# Tuning a minibinder against an S1 RNA-binding domain protein

The target is an S1 RNA-binding domain-containing protein from Cyanophyceae, the cyanobacteria, and the sequence used may be just one domain of it. Its site spans strands, loops and a helix, with tyrosines and leucines among several charged side chains. A 63-residue minibinder faced this surface with two helices.

Target sequence: MNSNLSSLSPGDIVIGKVVSLEPGGALIDIGAPTAIFLPIWEMSINEIDSPEEVLQLNETREFLVVVNDYDIEGNLMVSLSLRQLEKKLAWERVCQMQAENVTVYARVIEAKRYSVLVEIEGLYGTIYNYYLCSRELNGQLIGEELFIKILKVDEHLNRLLLSYSGALALDEQIKH

Starting binder: MTEEQLVEALVKFDDWVKRQGFSEDKTDQAFTEFFKIVDKVKAGEIGYEEFLKQVAELQKELQ

This is the structural model for those sequences.
């Protein structure tokens, strides 16, 4: 239940009920006088063909407040997003993974001469060749999943720096 | 040098490299040389202050 709609700010999380589903989006009731339209491109990090892939009629769930704007009459207008909420939560999960020092899978999307780009939790991260054990495997890795650890998380800069888990284990053995 | 110091230095070096607009070959050279300096620190050949100096010298040589 939303306790104070007049004080909403970008970044707030509100509870909303799906009151209609349309090909282009959904109408969300958060307790405001008028239901808020959620466009389909704000429903998921992944591209989807219809709102029914991620929402159900009468479903209640959390939405992220994205824009706190005003119309020409000075009335407050609010925009919502599930996609940006998914991203915010994904960053929180990778931060927790780093803090707990866990090893997780990430899928290689792209290879450059000095690094690879991987996808984890819907986010993109970078593994420099130094952290891959072998440079000859970069192009051969595309599409494969690597067991990785997280070196640096910086949501503000959209930066996720990773290491292949085998590179860390081998490095520890060499140091001793 | 701690892993945190290494990661911070790497992030700063990466940002600098991106600002230079180097070719892919020169970018590869830059990171190869950067990590050679890292190896010197890990081998105990130089300390962190000397590492920072050698990274700065590398940046000047690449420009």
């Amino acid at each position: 239940m939303n306790s104070n709609l007049s004080s909403l700010s970008p970044g707030d999380i509100v509870i909303g009920k799906v009151v209609s589903l349309e090909p282009g989006g959904a109408l969300i009731d958060i307790g405001a006088p008028t239901a808020i339209f959620l466009p389909i491109w704000e429903m998921s990090i992944n591209e989807i063909d219809s709102p029914e892939e991620v929402l159900q009629l009468n479903e209640t769930r959390e939405f992220l407040v994205v824009v706190n704007d005003y119309d020409i009459e000075g009335n407050l207008m609010v925009s919502l997003s599930l996609r940006q909420l998914e991203k915010k939560l994904a960053w929180e999960r990778v931060c927790q993974m780093q803090a707990e020092n866990v090893t997780v899978y990430a899928r290689v999307i792209e290879a450059k001469r000095y690094s690879v780009l991987v996808e984890i939790e819907g986010l993109y991260g970078t593994i420099y060749n130094y952290y891959l054990c072998s440079r000859e495997l970069n192009g051969q890795l595309i599409g494969e999943e690597l067991f990785i650890k997280i070196l640096k998380v910086d949501e503000h800069l959209n930066r996720l720096l990773l290491s292949y888990s085998g590179a860390l284990a081998l490095d520890e053995q060499i140091k001793h | 040098m701690t892993e945190e110091q290494l990661v911070e230095a790497l992030v700063k070096f990466d940002d600098w490299v991106k600002r230079q607009g180097f070719s892919e070959d020169k970018t590869d050279q830059a990171f190869t040389e950067f990590f050679k300096i890292v190896d010197k620190v890990k081998a105990g050949e130089i300390g962190y202050e000397e590492f920072l100096k050698q990274v700065a010298e590398l940046q000047k040589e690449l420009q």

All structures and effects described here are predictions from a structural model, and none was verified by experiment. Each variant was built on the working design, the best up to that point, and compared with it. Substitutions always refer to the binder.

## Around the target's Tyr130 and Tyr131

Leu6Glu changed a helix 1 leucine that only grazed the target's Tyr131. Relative to the starting design, it made a better predicted binder and was carried forward. Glu6 hydrogen-bonded to Tyr131, suggesting that a polar group suits this tyrosine's edge. The binder's Phe35 also gained contact with Tyr131 and its Asp39 with the target's Tyr130, while its Leu10 lost contact with the target's Leu161.

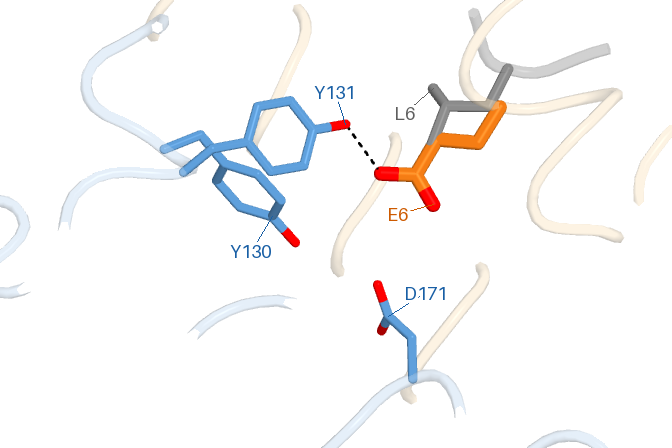
Leu6Glu beside the target's Tyr130, Tyr131 and Asp171, with the old side chain gray, the new one orange and target residues blue. Each close-up shows one of several predicted models, with close polar atoms joined by dashes; the description keeps to bonds found in a majority of the models.

Phe31Leu and Phe35Val together replaced two helix 2 rings, the first lying against the target's Tyr114 and Tyr128, the second against Tyr128, Tyr130 and Tyr131. The computed effect was highly unfavorable for binding. Leu31 kept only Tyr128 and Val35 only Tyr130. The smaller side chains probably could not span neighboring tyrosines, and new packing along helix 1 did not compensate.

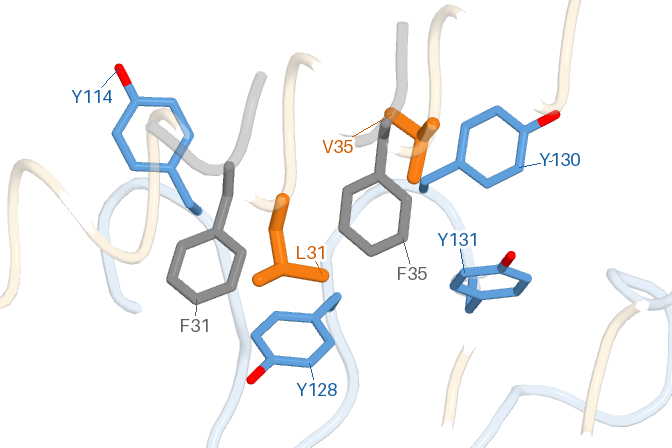
Phe31Leu and Phe35Val with the target's Tyr114, Tyr128, Tyr130 and Tyr131.

Lys42Phe replaced a helix 2 lysine that brushed the target's Tyr130. Predicted binding afterward was much weaker. Phe42 reached the target's Ile174, but a ring cannot pair with the nearby Asp171, as the lysine had in the starting design. Losing the positive charge may have outweighed the hydrophobic contact.

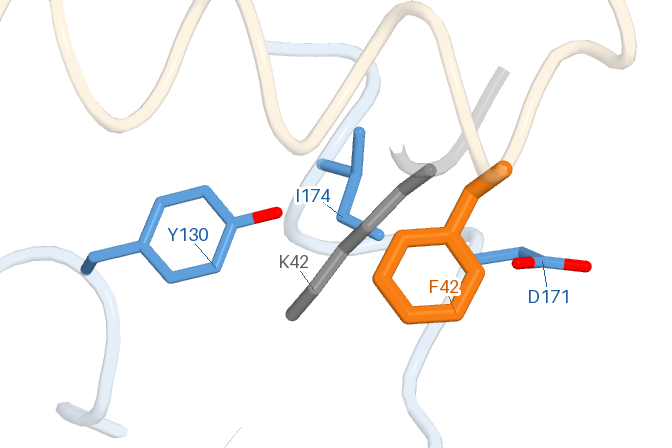
Lys42Phe with the target's Tyr130, Asp171 and Ile174.

Phe35Tyr added a hydroxyl to the ring that nestled against the target's Tyr128, Tyr130 and Tyr131. It left the binder's modelled hold far looser. Only the Tyr130 contact remained, so this spot appears to need a close fit, with little tolerance for an extra polar group.

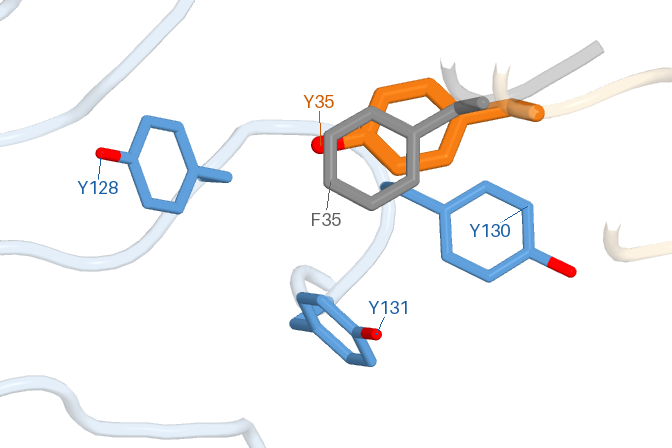
Phe35Tyr among the target's Tyr128, Tyr130 and Tyr131.

Glu6Ile and Lys18Leu replaced the hydrogen-bond partner of the target's Tyr131 and a helix 1 lysine close to the like-charged Arg159. The pair weakened predicted binding. Ile6 hardly reached Tyr131, Leu18 rested against Arg159, and the binder's Asp15 lost its salt bridge to that arginine. The two lost polar links may have cost more than relieving the repulsion gained.

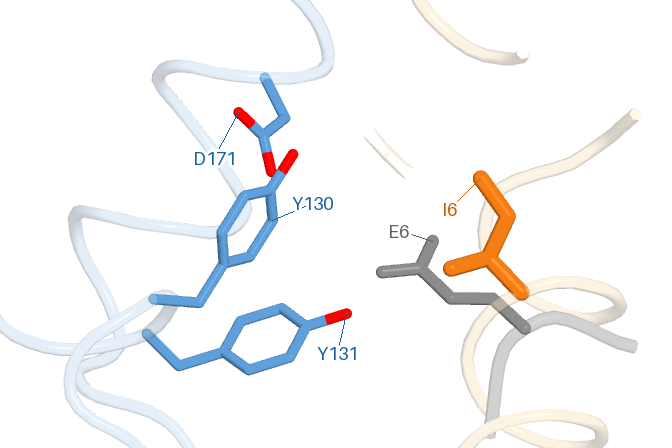
Glu6Ile near the target's Tyr130, Tyr131 and Asp171.

## The Arg113 loop and the Arg159 strand

Glu24Trp replaced a helix 2 glutamate that hydrogen-bonded to the backbone of the target's Arg113. What it did to computed binding was weaken it. Trp24 lay against the target's Tyr114 instead, apparently a poor exchange for a hydrogen bond and a negative charge beside a basic loop.

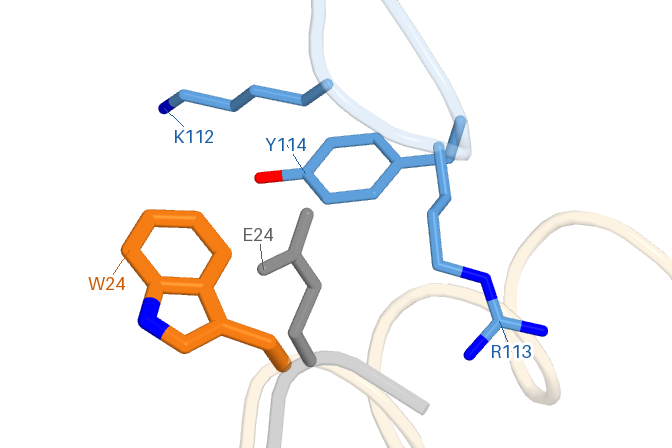
Glu24Trp with the target's Lys112, Arg113 and Tyr114.

Glu6Trp and Asp14Val changed two helix 1 acids. Glu6 had bonded to the target's Tyr131, while Asp14 had hydrogen-bonded to Tyr128 and formed a salt bridge with Arg159. Compared with the working design, this was a poorer predicted binder. Trp6 found no stable partner and Val14 merely leaned on Tyr128. Either loss of polar bonding could have been responsible.

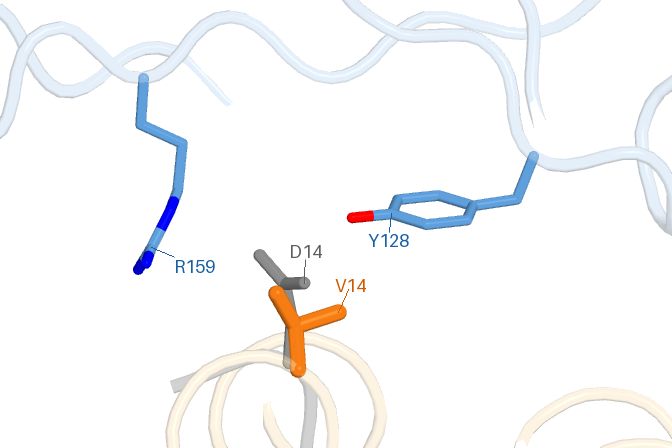
Asp14Val with the target's Tyr128 and Arg159.

Asp14Thr changed that same partner of the target's Tyr128 and Arg159 on its own. The modelled effect on binding was unfavorable. Thr14 kept the hydrogen bond to Tyr128 but could form no salt bridge, which points to the negative charge as an important part of this position.

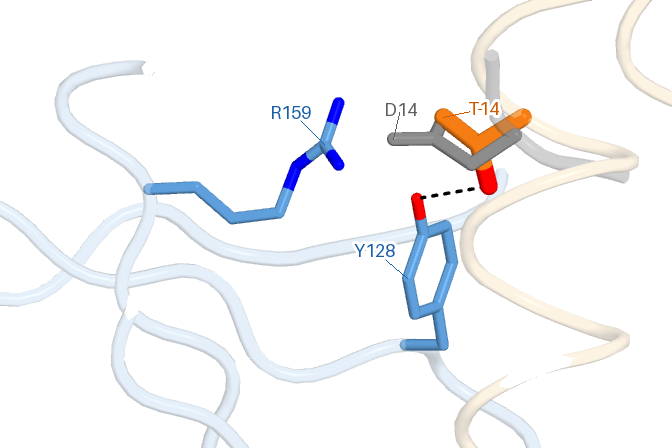
Asp14Thr with the target's Tyr128 and Arg159.

Asp15Gln neutralized the neighboring aspartate, which also formed a salt bridge with the target's Arg159. Binding after this substitution was predicted to be weaker. Gln15 made only glancing contact with the target's Leu157. The arginine thus seemed to favor having both acids beside it.

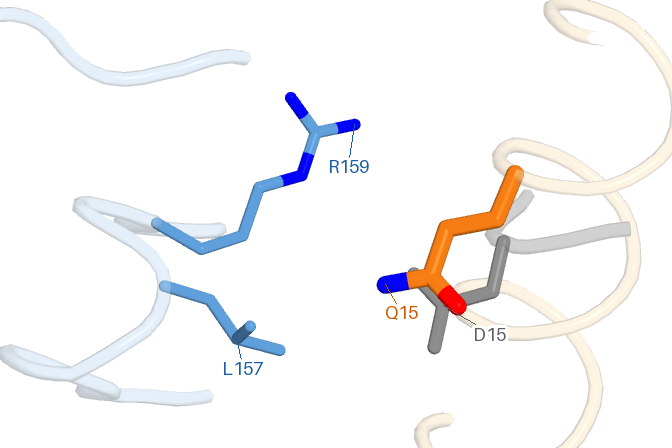
Asp15Gln with the target's Leu157 and Arg159.

## The rim and the tyrosine cluster

Glu3Tyr and Asp28Glu changed a helix 1 residue that skimmed the target's Leu151 and Leu168, and a helix 2 residue that touched Tyr114 and formed a salt bridge with Arg113. They left the predicted hold about as it was, and neither was kept. Tyr3 settled against the target's Glu172, while Glu28 reproduced the aspartate's contacts, as might be expected with the charge preserved.

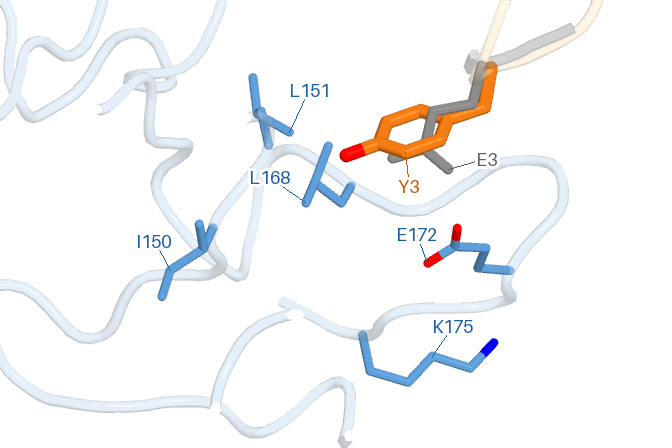
Glu3Tyr near the target's Leu151, Leu168 and Glu172.

Lys42Met put an uncharged chain of similar length in place of the lysine at the edge of the target's Tyr130. This weakened modelled binding. Met42 touched Tyr130 just as lightly, so packing offered little explanation. As with phenylalanine, the missing charge near the target's Asp171 was a plausible cause.

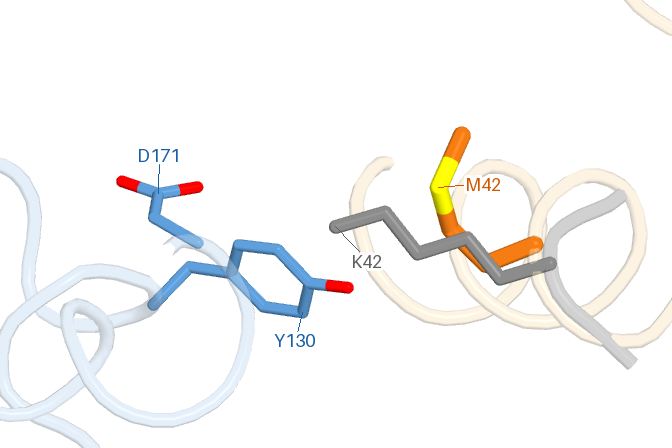
Lys42Met with the target's Tyr130 and Asp171.

Asp25Ser and Phe35Met removed a helix 2 salt bridge to the target's Arg113 and the ring contacting Tyr128, Tyr130 and Tyr131. Their predicted effect was to weaken binding greatly. The binder could no longer be placed with confidence, so no new contacts could be assigned. The result echoed the earlier changes to Phe35, although Asp25Ser may have contributed.

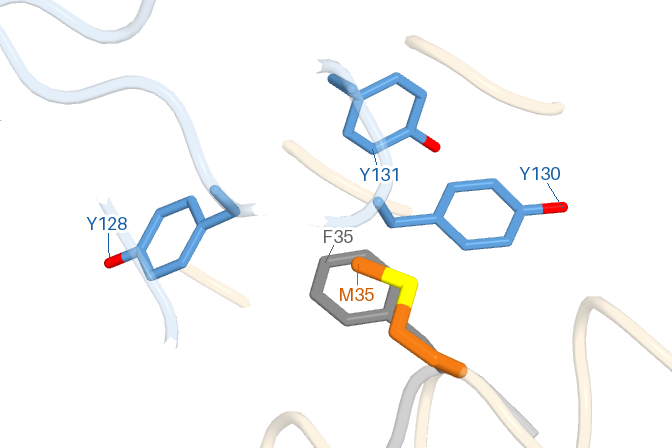
Phe35Met with the target's Tyr128, Tyr130 and Tyr131.

Glu3Gln and Thr27Lys altered the light contact with the target's Leu151 and Leu168 and a helix 2 threonine resting on Tyr114. Relative to the working design, they produced a better predicted binder, and both were kept. Each retained its predecessor's contacts, while the binder's Glu24 gained a hydrogen bond to Tyr114 and its Lys42 one to Tyr130. Removing an acid near the target's Asp171 may have helped, as may a longer chain beside Tyr114, but the two were not tested separately.

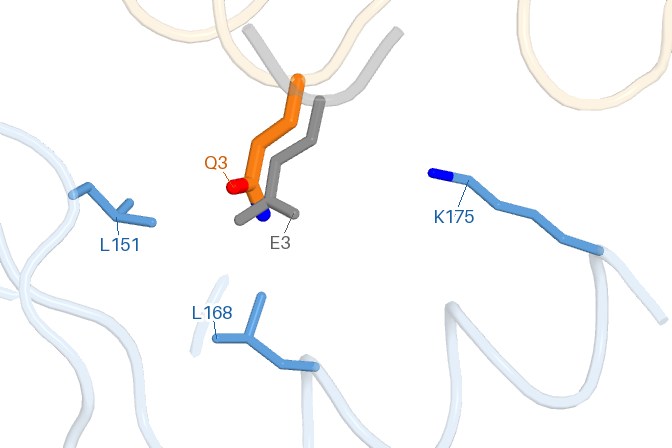
Glu3Gln with the target's Leu151, Leu168 and Lys175.

Lys18Arg and Phe31Arg replaced the lysine near the target's Arg159 and the ring bridging Tyr114 and Tyr128. The computed effect was unfavorable for binding. Arg18 hydrogen-bonded to the backbone of the target's Leu157 but still faced a like charge. Arg31 bonded to and lay against Tyr128, yet binder positions 24, 27 and 31 all lost interactions with Tyr114, which may explain the decline.

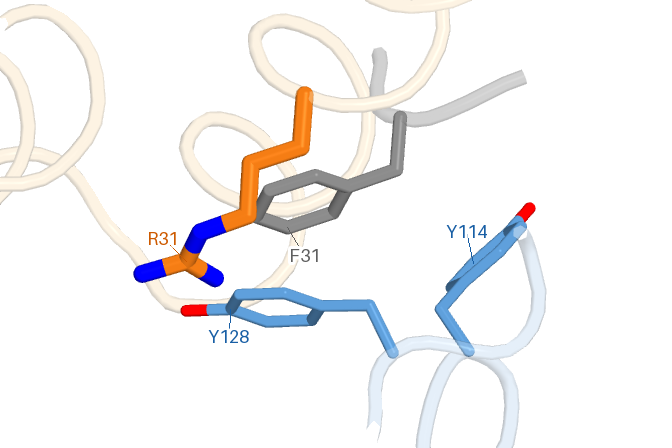
Phe31Arg with the target's Tyr114 and Tyr128.

Glu6Pro and Phe35Ala took away the hydrogen bond to the target's Tyr131 and the ring among Tyr128, Tyr130 and Tyr131. Predicted binding was far weaker afterward, and no reliable binding arrangement emerged. Proline tends to disrupt helices and alanine cannot fill a phenylalanine's space, so either could have unsettled the interface.

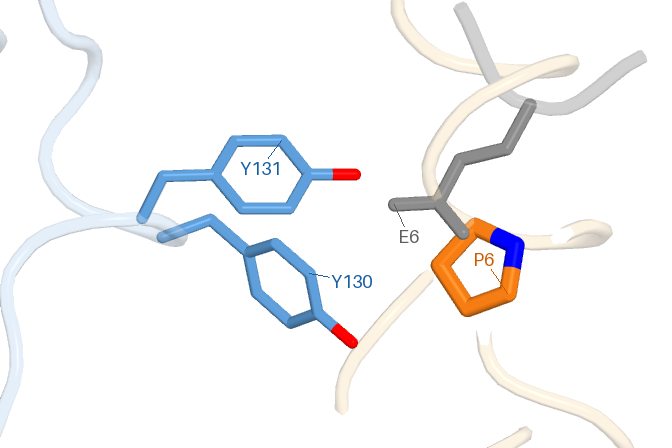
Glu6Pro near the target's Tyr130 and Tyr131.

## Charged positions along both helices

Lys18Glu and Asp39Lys reversed two charges, one beside the target's Arg159 and one on a helix 2 residue that touched and hydrogen-bonded to Tyr130. They left the modelled hold looser. Glu18 lay against Arg159 without forming a salt bridge. Lys39 still touched Tyr130, but neither it nor the binder's Lys42 hydrogen-bonded there, a likely source of the loss.

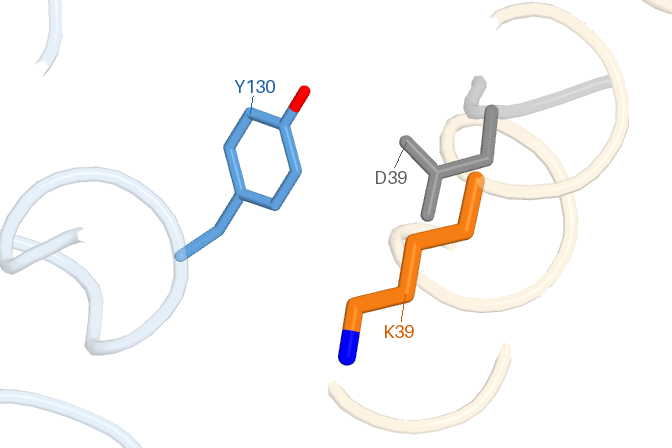
Asp39Lys with the target's Tyr130.

Asp14Glu and Ile37Leu lengthened the acid linking the target's Tyr128 and Arg159 and reshaped a helix 2 residue with no lasting target contact. Together they improved predicted binding and entered the working design. Glu14 kept both polar bonds, and Leu37 stayed off the target. The contacts did not explain the gain, which might reflect easier reach for glutamate or a steadier binder helix.

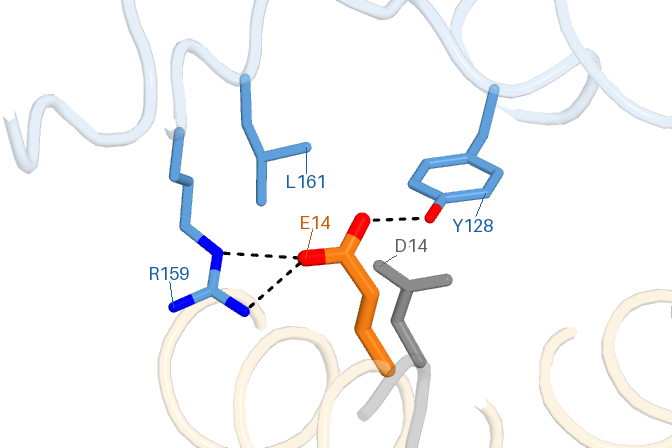
Asp14Glu with the target's Tyr128, Arg159 and Leu161.

Asp25Trp and Asp28Trp replaced two acids that each formed a salt bridge with the target's Arg113. Their effect was to leave computed binding about the same, and they were not retained. Both rings lay against Arg113, with Trp28 also reaching Tyr114, while the binder's Glu24 lost a salt bridge to the target's Lys112. Broad aromatic contact may have offset the lost charge pairs.

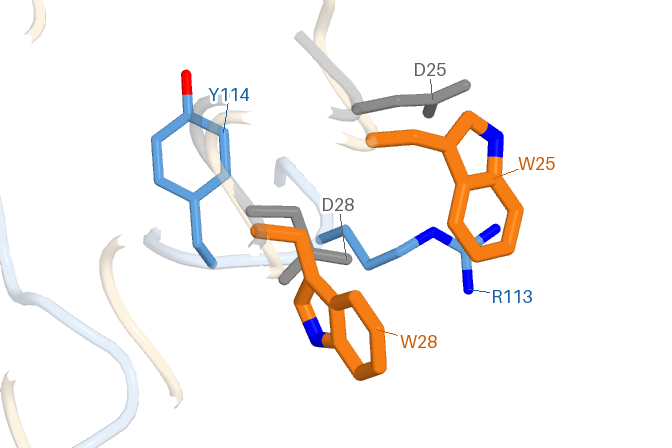
Asp25Trp and Asp28Trp with the target's Arg113 and Tyr114.

## What the target wants from a binder

The best design carried Glu3Gln, Leu6Glu, Asp14Glu, Thr27Lys and Ile37Leu. It was predicted to bind far better than the starting design, with a confidently modelled interface.

Final binder: MTQEQEVEALVKFEDWVKRQGFSEDKKDQAFTEFFKLVDKVKAGEIGYEEFLKQVAELQKELQ

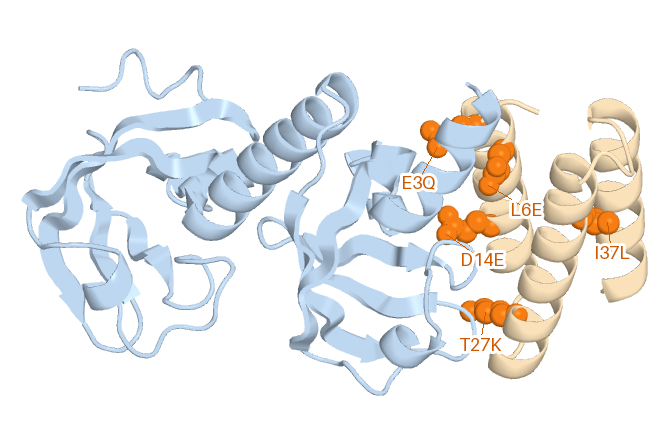
The final complex, with the target pale blue, the binder pale orange and side chains that differ from the start as orange spheres.

The predictions favored a hydrophobic center against the target's tyrosines. The binder's Phe35 contacted Tyr128, Tyr130 and Tyr131, and every variant that changed it fared much worse, even with tyrosine as the sole substitution. Phe31 bridged Tyr114 and Tyr128 and also seemed worth keeping, though it was never changed alone. The binder's Val7, Leu10, Val11 and Val38 supplied further packing but were not varied.

Around that center, the predictions favored specific polar partners: glutamate at binder position 6 for the target's Tyr131, acids at 14 and 15 for Arg159, and glutamate at 24 for the loop from Lys112 to Tyr114. The binder's Asp39 and Lys42 both bonded to Tyr130, with the lysine also pairing with Asp171. Gln3, Lys27, Leu37 and the choice of glutamate over aspartate at 14 were supported only as parts of paired substitutions.

Binder positions 25 and 28 were more tolerant, with two acids or two tryptophans serving about equally against the target's Arg113. The changes to avoid, according to the predictions, were replacing Phe35 and stripping the charge from positions 14, 15, 24 or 42, even in exchange for a new hydrophobic contact.